Q: The target is a carboxymuconolactone decarboxylase-like domain-containing protein from Pseudomonadota.

Target sequence: MESTSSFLQSVRKARSYGIGEFLEIIGELSQESTRKGLLGRKTKELVTFGIALHKQCERCICIHADDAKKIGASENELEQVRRIALFMRSTPGKDEHLWKSWKRSWQQFVLTKGAIKPRNRELIALGISIIMQHRKHIRLHVRAARSLGHEPGAVVEVMPIALLMDGAPALSQIPSLVKALEKAEAHDQ

Starting binder: VEWLIEEGEVTPEQLLRYAMDMFIDENADDDDDDDEDDFDIDSPEFKRAFRAYLRKYYGEEVAKYYQ

A: All structures and binding effects here are computed, and would take experiments to confirm.

Q: What does Glu7→Asp do in the binder's first helix?

A: It is expected to leave affinity about the same. Either acid forms a salt bridge with target Lys113, so the shorter reach seems sufficient. The starting binder remains the baseline.

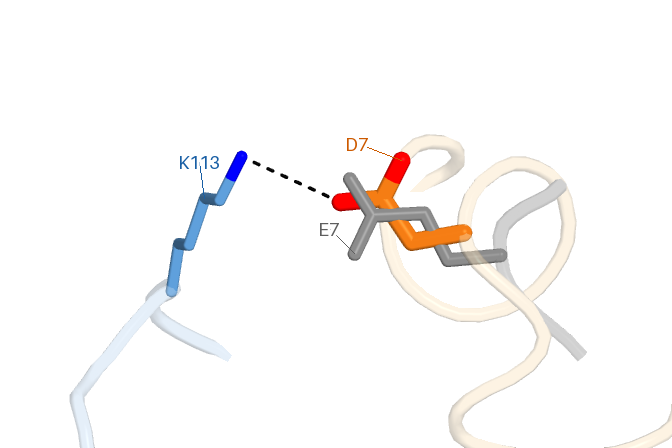
Glu7→Asp beside target Lys113, with the old side chain gray, the new one orange and the target residue blue. Throughout, dashed lines are the polar contacts of just the one model drawn; the discussion ignores those that don't recur across predictions.

Q: What about Val1→Tyr/Glu7→Ser/Gln14→Leu/Tyr57→Trp?

A: This variant is expected to reduce affinity sharply. Ser7 gives up the salt bridge to target Lys113. In helix 3, Trp57 still lies against target Arg104 but loses tyrosine's hydrogen bond, and binder Tyr53 loses its bond to target Gln107. These polar losses may add up, though no single mutation can be blamed.

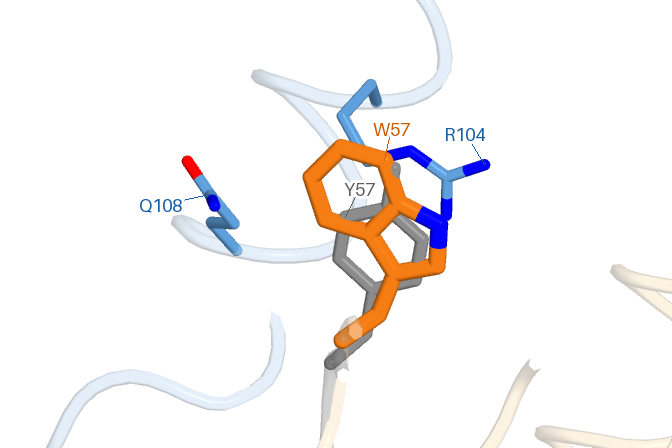
Tyr57→Trp with target Arg104 and Gln108.

Q: And Asp25→Trp, in helix 2?

A: That is expected to reduce affinity. Aspartate pairs with target Lys103, whereas tryptophan rests against target Lys103 and Arg139. Apparently this ring's packing does not repay the lost salt bridge.

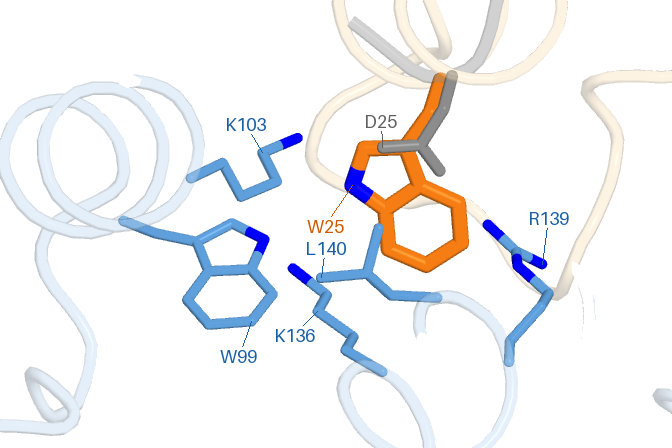
Asp25→Trp among target Trp99, Lys103, Lys136, Arg139 and Leu140.

Q: How does Ile24→Arg/Glu26→Leu/Ala63→Leu fare?

A: It is expected to enhance affinity, and becomes the baseline. In helix 2, Arg24 reaches target His187, where isoleucine had no lasting partner. Leu26 trades a salt bridge with target Arg104 for packing along target Lys100, Lys103 and Arg104, plus a backbone hydrogen bond to Lys100. The long hydrocarbon stems of these basic residues may suit leucine. Position 63, in helix 4, stays off the interface, and the individual contributions are unresolved.

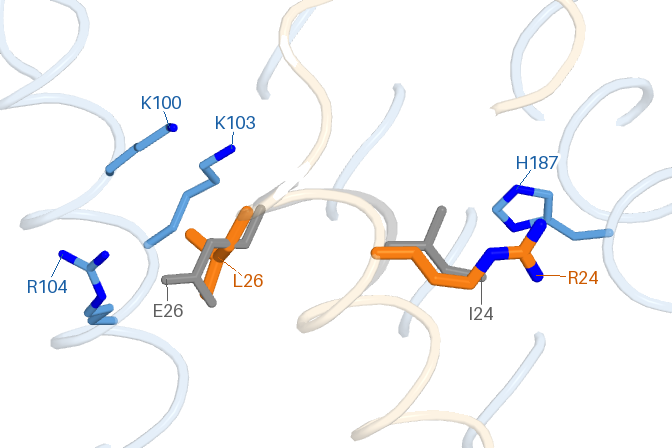
Glu26→Leu and Ile24→Arg with target Lys100, Lys103, Arg104 and His187.

Q: What follows from Asp33→Glu, in the acidic loop?

A: Predicted affinity hardly moves, so the baseline stands. Glu33 keeps the salt bridge to target Arg135, adds packing there and makes a backbone hydrogen bond to target Lys183. Extra contacts need not bring a gain.

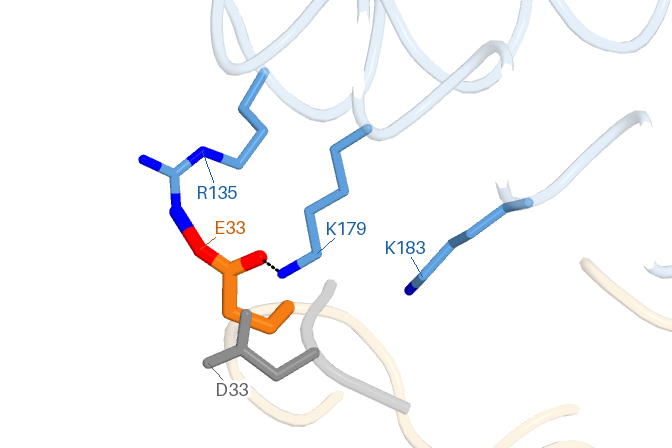
Asp33→Glu with target Arg135, Lys179 and Lys183.

Q: What about Arg17→Thr/Asp25→Ala/Asp32→Val?

A: Together they are expected to reduce affinity. Thr17 touches target Ser147 as arginine does, but Ala25 and Val32 forfeit salt bridges to target Lys103 and Arg135, respectively. Binder Tyr18 also slips away from target Gln107 and Val110. Both the lost charge pairing and the altered packing could matter.

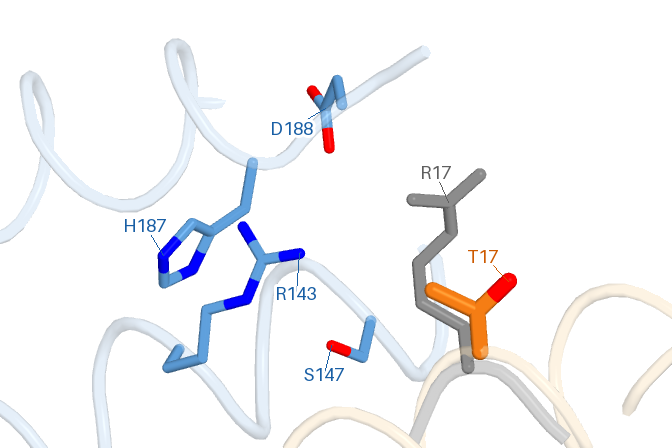
Arg17→Thr with target Arg143, Ser147, His187 and Asp188.

Q: And Met22→Leu/Asp25→Phe/Leu63→Ala?

A: A large reduction in affinity is expected. Met22 spans target Gln107 and Leu140, while the branched leucine reaches only Gln107. Phe25 exchanges the salt bridge to target Lys103 for a backbone hydrogen bond and settles against target Arg139, Leu140 and Arg143. Position 63 still has no stable contact. Lost reach at 22 is a plausible cost, but is not isolated here.

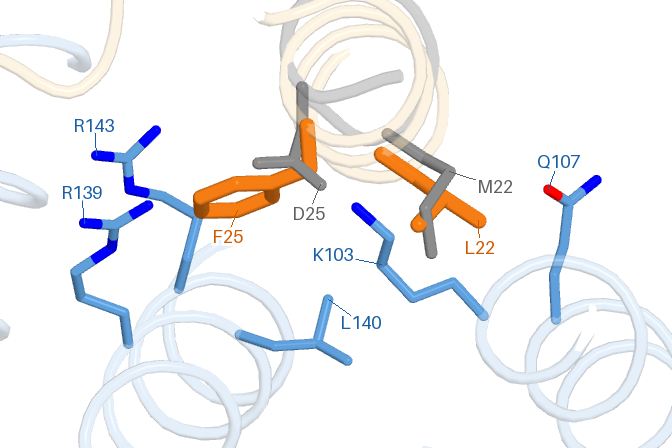
Asp25→Phe and Met22→Leu with target Lys103, Gln107, Arg139, Leu140 and Arg143.

Q: How does Gln14→Lys/Tyr18→His/Asp33→Tyr/Asp37→Thr compare?

A: It is expected to reduce affinity. Tyr18, in helix 2, covers target Gln107, Val110, Ala144 and Leu148; the smaller, more polar histidine meets only Ser147 and Leu148, perhaps underfilling a largely nonpolar patch. Lys14 only grazes target Leu148, and Tyr33 swaps the salt bridge with target Arg135 for contact with Arg139. Position 37 has little contact to lose.

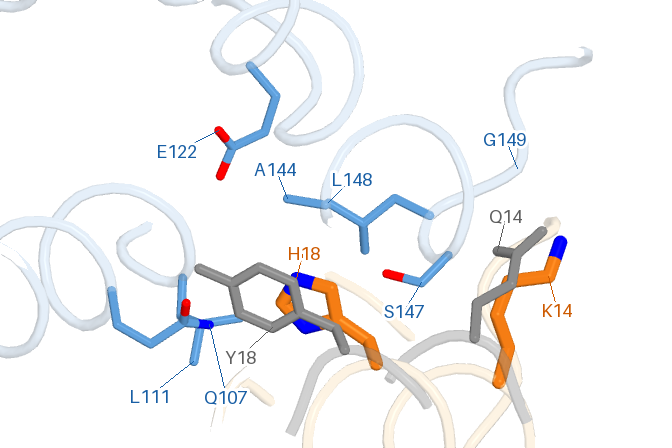
Tyr18→His and Gln14→Lys with target Gln107, Leu111, Glu122, Ala144, Ser147, Leu148 and Gly149.

Q: What about Leu4→Met/Asp25→Phe/Asp33→Glu/Glu36→Ile?

A: This set is expected to enhance affinity and is carried forward as the baseline. Met4 keeps leucine's contacts with target Leu111 and Pro118. Phe25 again replaces a salt bridge with packing across target Arg139, Leu140 and Arg143, and Ile36 newly leans on Arg139. Glu33 bridges to target Lys179 as well as Arg135. Since Glu33 alone is neutral and Phe25 also appears in a much poorer variant, the gain may depend on the combination.

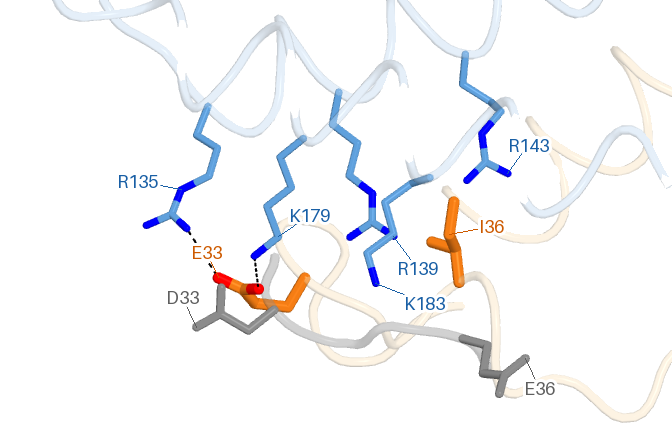
Asp33→Glu and Glu36→Ile with target Arg135, Arg139, Arg143, Lys179 and Lys183.

Q: What happens with Gln14→Val/Leu15→Gly/Arg24→Tyr/Phe25→Val?

A: These mutations are expected to reduce affinity greatly. Val25 retains target Leu140 and Arg143 but no longer reaches Arg139, and binder Met22 loses target Leu140. Gly15 removes a faint contact with target Leu111 and may destabilize helix 2, as glycine often does. Val14 gains target Leu148 and Tyr24 gains target His187, evidently without compensating.

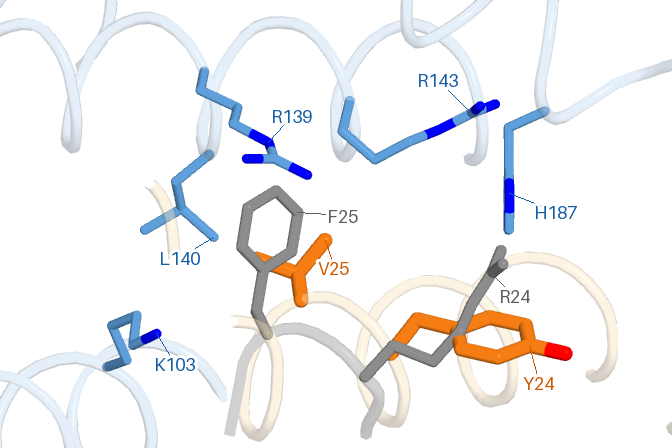
Phe25→Val and Arg24→Tyr with target Lys103, Arg139, Leu140, Arg143 and His187.

Q: And Leu26→Asp/Asp34→Ala/Ile36→Trp?

A: Reduced affinity is expected. Asp26 gains a salt bridge to target Lys103 but surrenders leucine's packing along Lys103 and Arg104. Ala34 loses a bridge to target Lys183, and Trp36 shifts from target Arg139 to Arg143 and His187. This fits a preference for nonpolar packing at 26 without proving it.

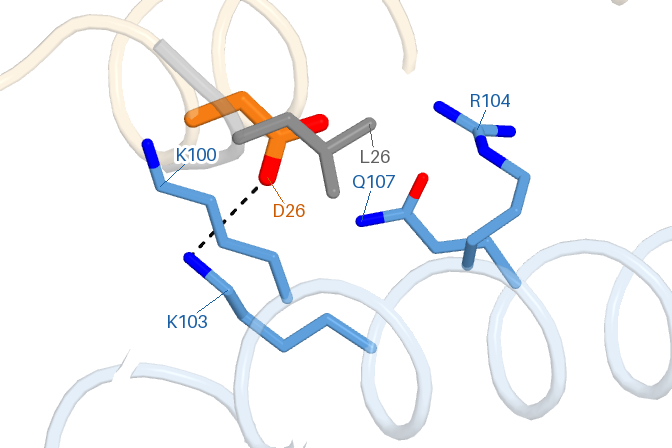
Leu26→Asp with target Lys100, Lys103, Arg104 and Gln107.

Q: What does Asp38→Ala do?

A: Affinity is expected to stay much the same, and the mutation is not kept. Neither side chain engages the target from this loop position. Elsewhere, binder Asp34 loses its bridge to target Lys183 while binder Met22 regains target Gln107.

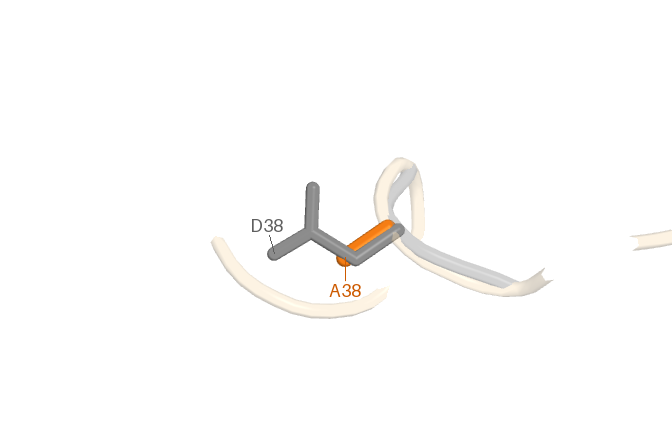
Asp38→Ala, with no target residue near enough to draw.

Q: How about Trp3→Glu/Met4→Tyr/Glu9→Asn/Phe25→Arg?

A: The variant is expected to reduce affinity. Trp3 lies across target Leu111, Thr112, Lys113 and Pro118 and hydrogen-bonds to the Leu111 backbone; glutamate merely brushes Lys113. Asn9 loosens contact with target Lys117, and Arg25 puts a positive charge near target Arg143. These costs seem to outweigh Tyr4's new hydrogen bonds to the target's backbone and Arg121.

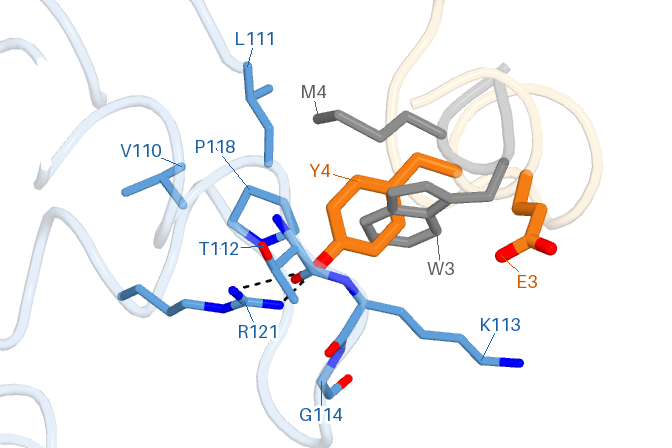
Met4→Tyr and Trp3→Glu with target Val110, Leu111, Thr112, Lys113, Gly114, Pro118 and Arg121.

Q: And Asp21→Thr, in helix 2?

A: It is expected to enhance affinity, and joins the baseline. Threonine keeps the hydrogen bond to target Ser147 and the packing against target Arg143, but loses the salt bridge to that arginine. Meanwhile binder Tyr18 and Met22 regain target Gln107, and binder Arg24 pairs with target Asp188. The gain belongs to this mutation, possibly because it lets the helix sit better.

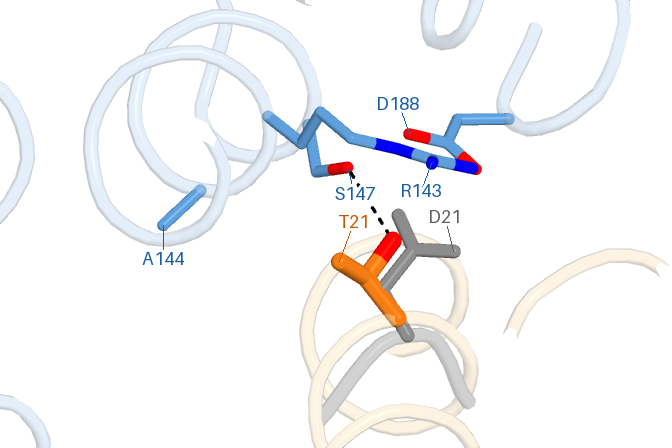
Asp21→Thr with target Arg143, Ala144, Ser147 and Asp188.

Q: What does Glu33→Asp do in this setting?

A: No appreciable change in affinity is expected, so Glu33 stays. The salt bridges move from target Arg135 and Lys179 to target Arg139 and Arg143, suggesting that this basic surface offers an acid interchangeable partners.

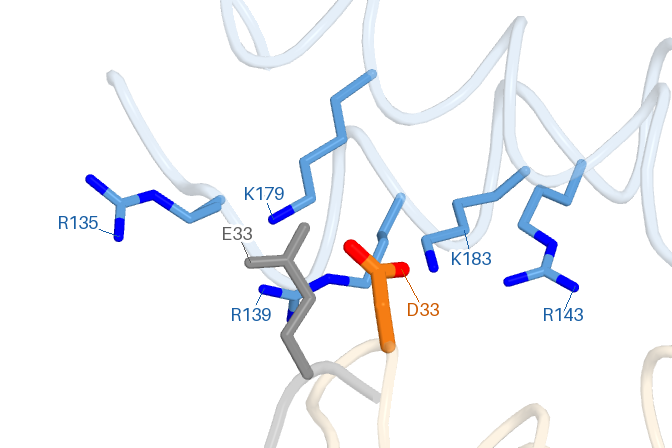
Glu33→Asp with target Arg135, Arg139, Arg143, Lys179 and Lys183.

Q: What about Glu7→Asp/Met22→Arg/Tyr53→Phe?

A: That combination is expected to reduce affinity substantially. Asp7 preserves the bridge to target Lys113, as it does alone. Arg22 still contacts target Gln107 and Leu140 and bonds to the Lys103 backbone, but brings positive charge into basic surroundings. Phe53 lacks the hydroxyl that bonds to target Gln107. The mutations at 22 and 53 are the likelier causes, though they cannot be separated.

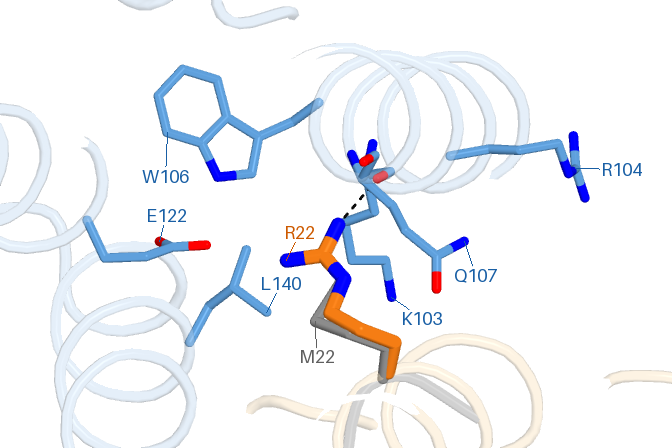
Met22→Arg with target Lys103, Arg104, Trp106, Gln107, Glu122 and Leu140.

Q: How does Met4→Tyr/Glu7→Trp/Tyr18→Phe fare?

A: The prediction is reduced affinity. Phe18 keeps all of tyrosine's packing partners, so the trouble may lie in helix 1. There Trp7 loses the salt bridge to target Lys113, and Tyr4 bonds to the target backbone but leaves target Pro118. Binder Trp3 also loses that proline and its hydrogen bond to target Leu111.

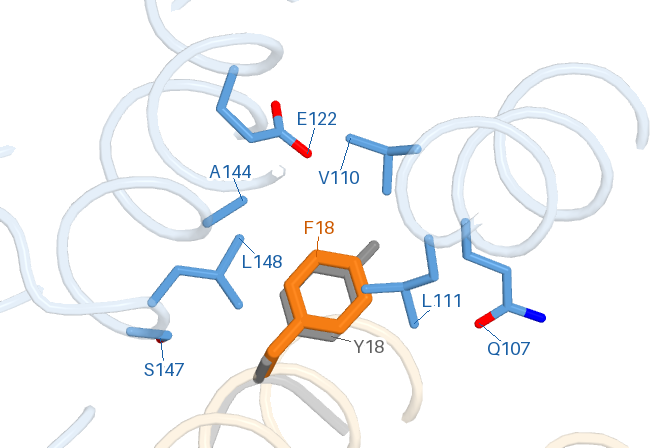
Tyr18→Phe with target Gln107, Val110, Leu111, Glu122, Ala144, Ser147 and Leu148.

Q: And Tyr18→Phe/Asp31→Thr/Glu33→Ser/Ile36→Arg?

A: This is expected to reduce affinity markedly. Phe18 loses only target Gln107, but the loop gives up much more. Thr31 drops the salt bridge to target Lys136, Ser33 those to target Arg135 and Lys179, and Arg36 the packing against target Arg139. A less negative loop probably suits this basic face poorly, although Phe18 may contribute.

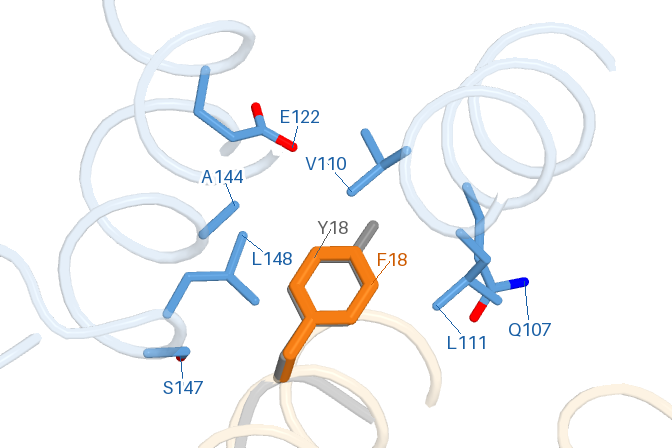
Tyr18→Phe amid target Gln107, Val110, Leu111, Glu122, Ala144, Ser147 and Leu148.

Q: Which design comes out best overall?

A: The one carrying Leu4→Met/Asp21→Thr/Ile24→Arg/Asp25→Phe/Glu26→Leu/Asp33→Glu/Glu36→Ile/Ala63→Leu. Together these are expected to enhance affinity greatly over the start, and the interface is modelled with confidence.

Its sequence: VEWMIEEGEVTPEQLLRYAMTMFRFLNADDDDEDDIDDFDIDSPEFKRAFRAYLRKYYGEEVLKYYQ

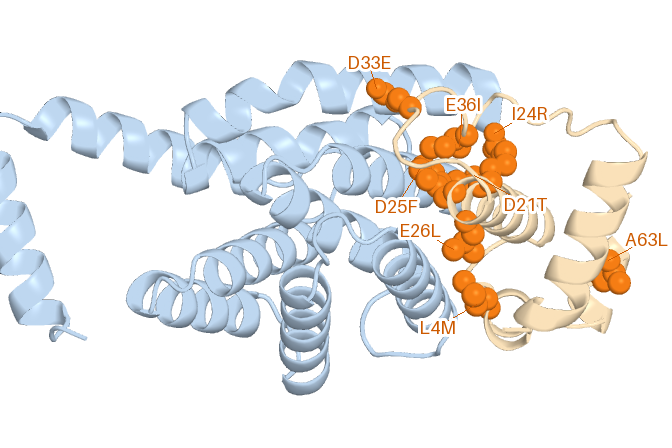
The final complex, with the target pale blue, the binder pale orange and side chains that differ from the start as orange spheres.

Q: What does this target want from a binder?

A: The predictions favor a largely uncharged contact face on helix 2. Binder Tyr18 supplies a large ring for the patch around target Val110, Ala144 and Leu148, and Met22 a flexible nonpolar link between target Gln107 and Leu140. Binder Phe25 and Leu26 lie along the target's arginine and lysine side chains, though their support comes only from combinations. The clearest single preference is threonine over aspartate at binder position 21, beside target Ser147.

Around that core, they favor binder Trp3 and a nonpolar residue at 4 against target Leu111 and Pro118, an acid at 7 for target Lys113, and the Tyr53 hydroxyl for target Gln107. The binder's loop does best with acids facing target Arg135, Lys136 and Lys179, and with Ile36 beside target Arg139. Either acid serves at 7 or 33.

They disfavor tryptophan in place of binder Asp25. With less certainty, because the mutations come in groups, they also argue against arginine at 22, 25 or 36, histidine at 18, glycine within helix 2, and stripping the loop of the acids that meet the target.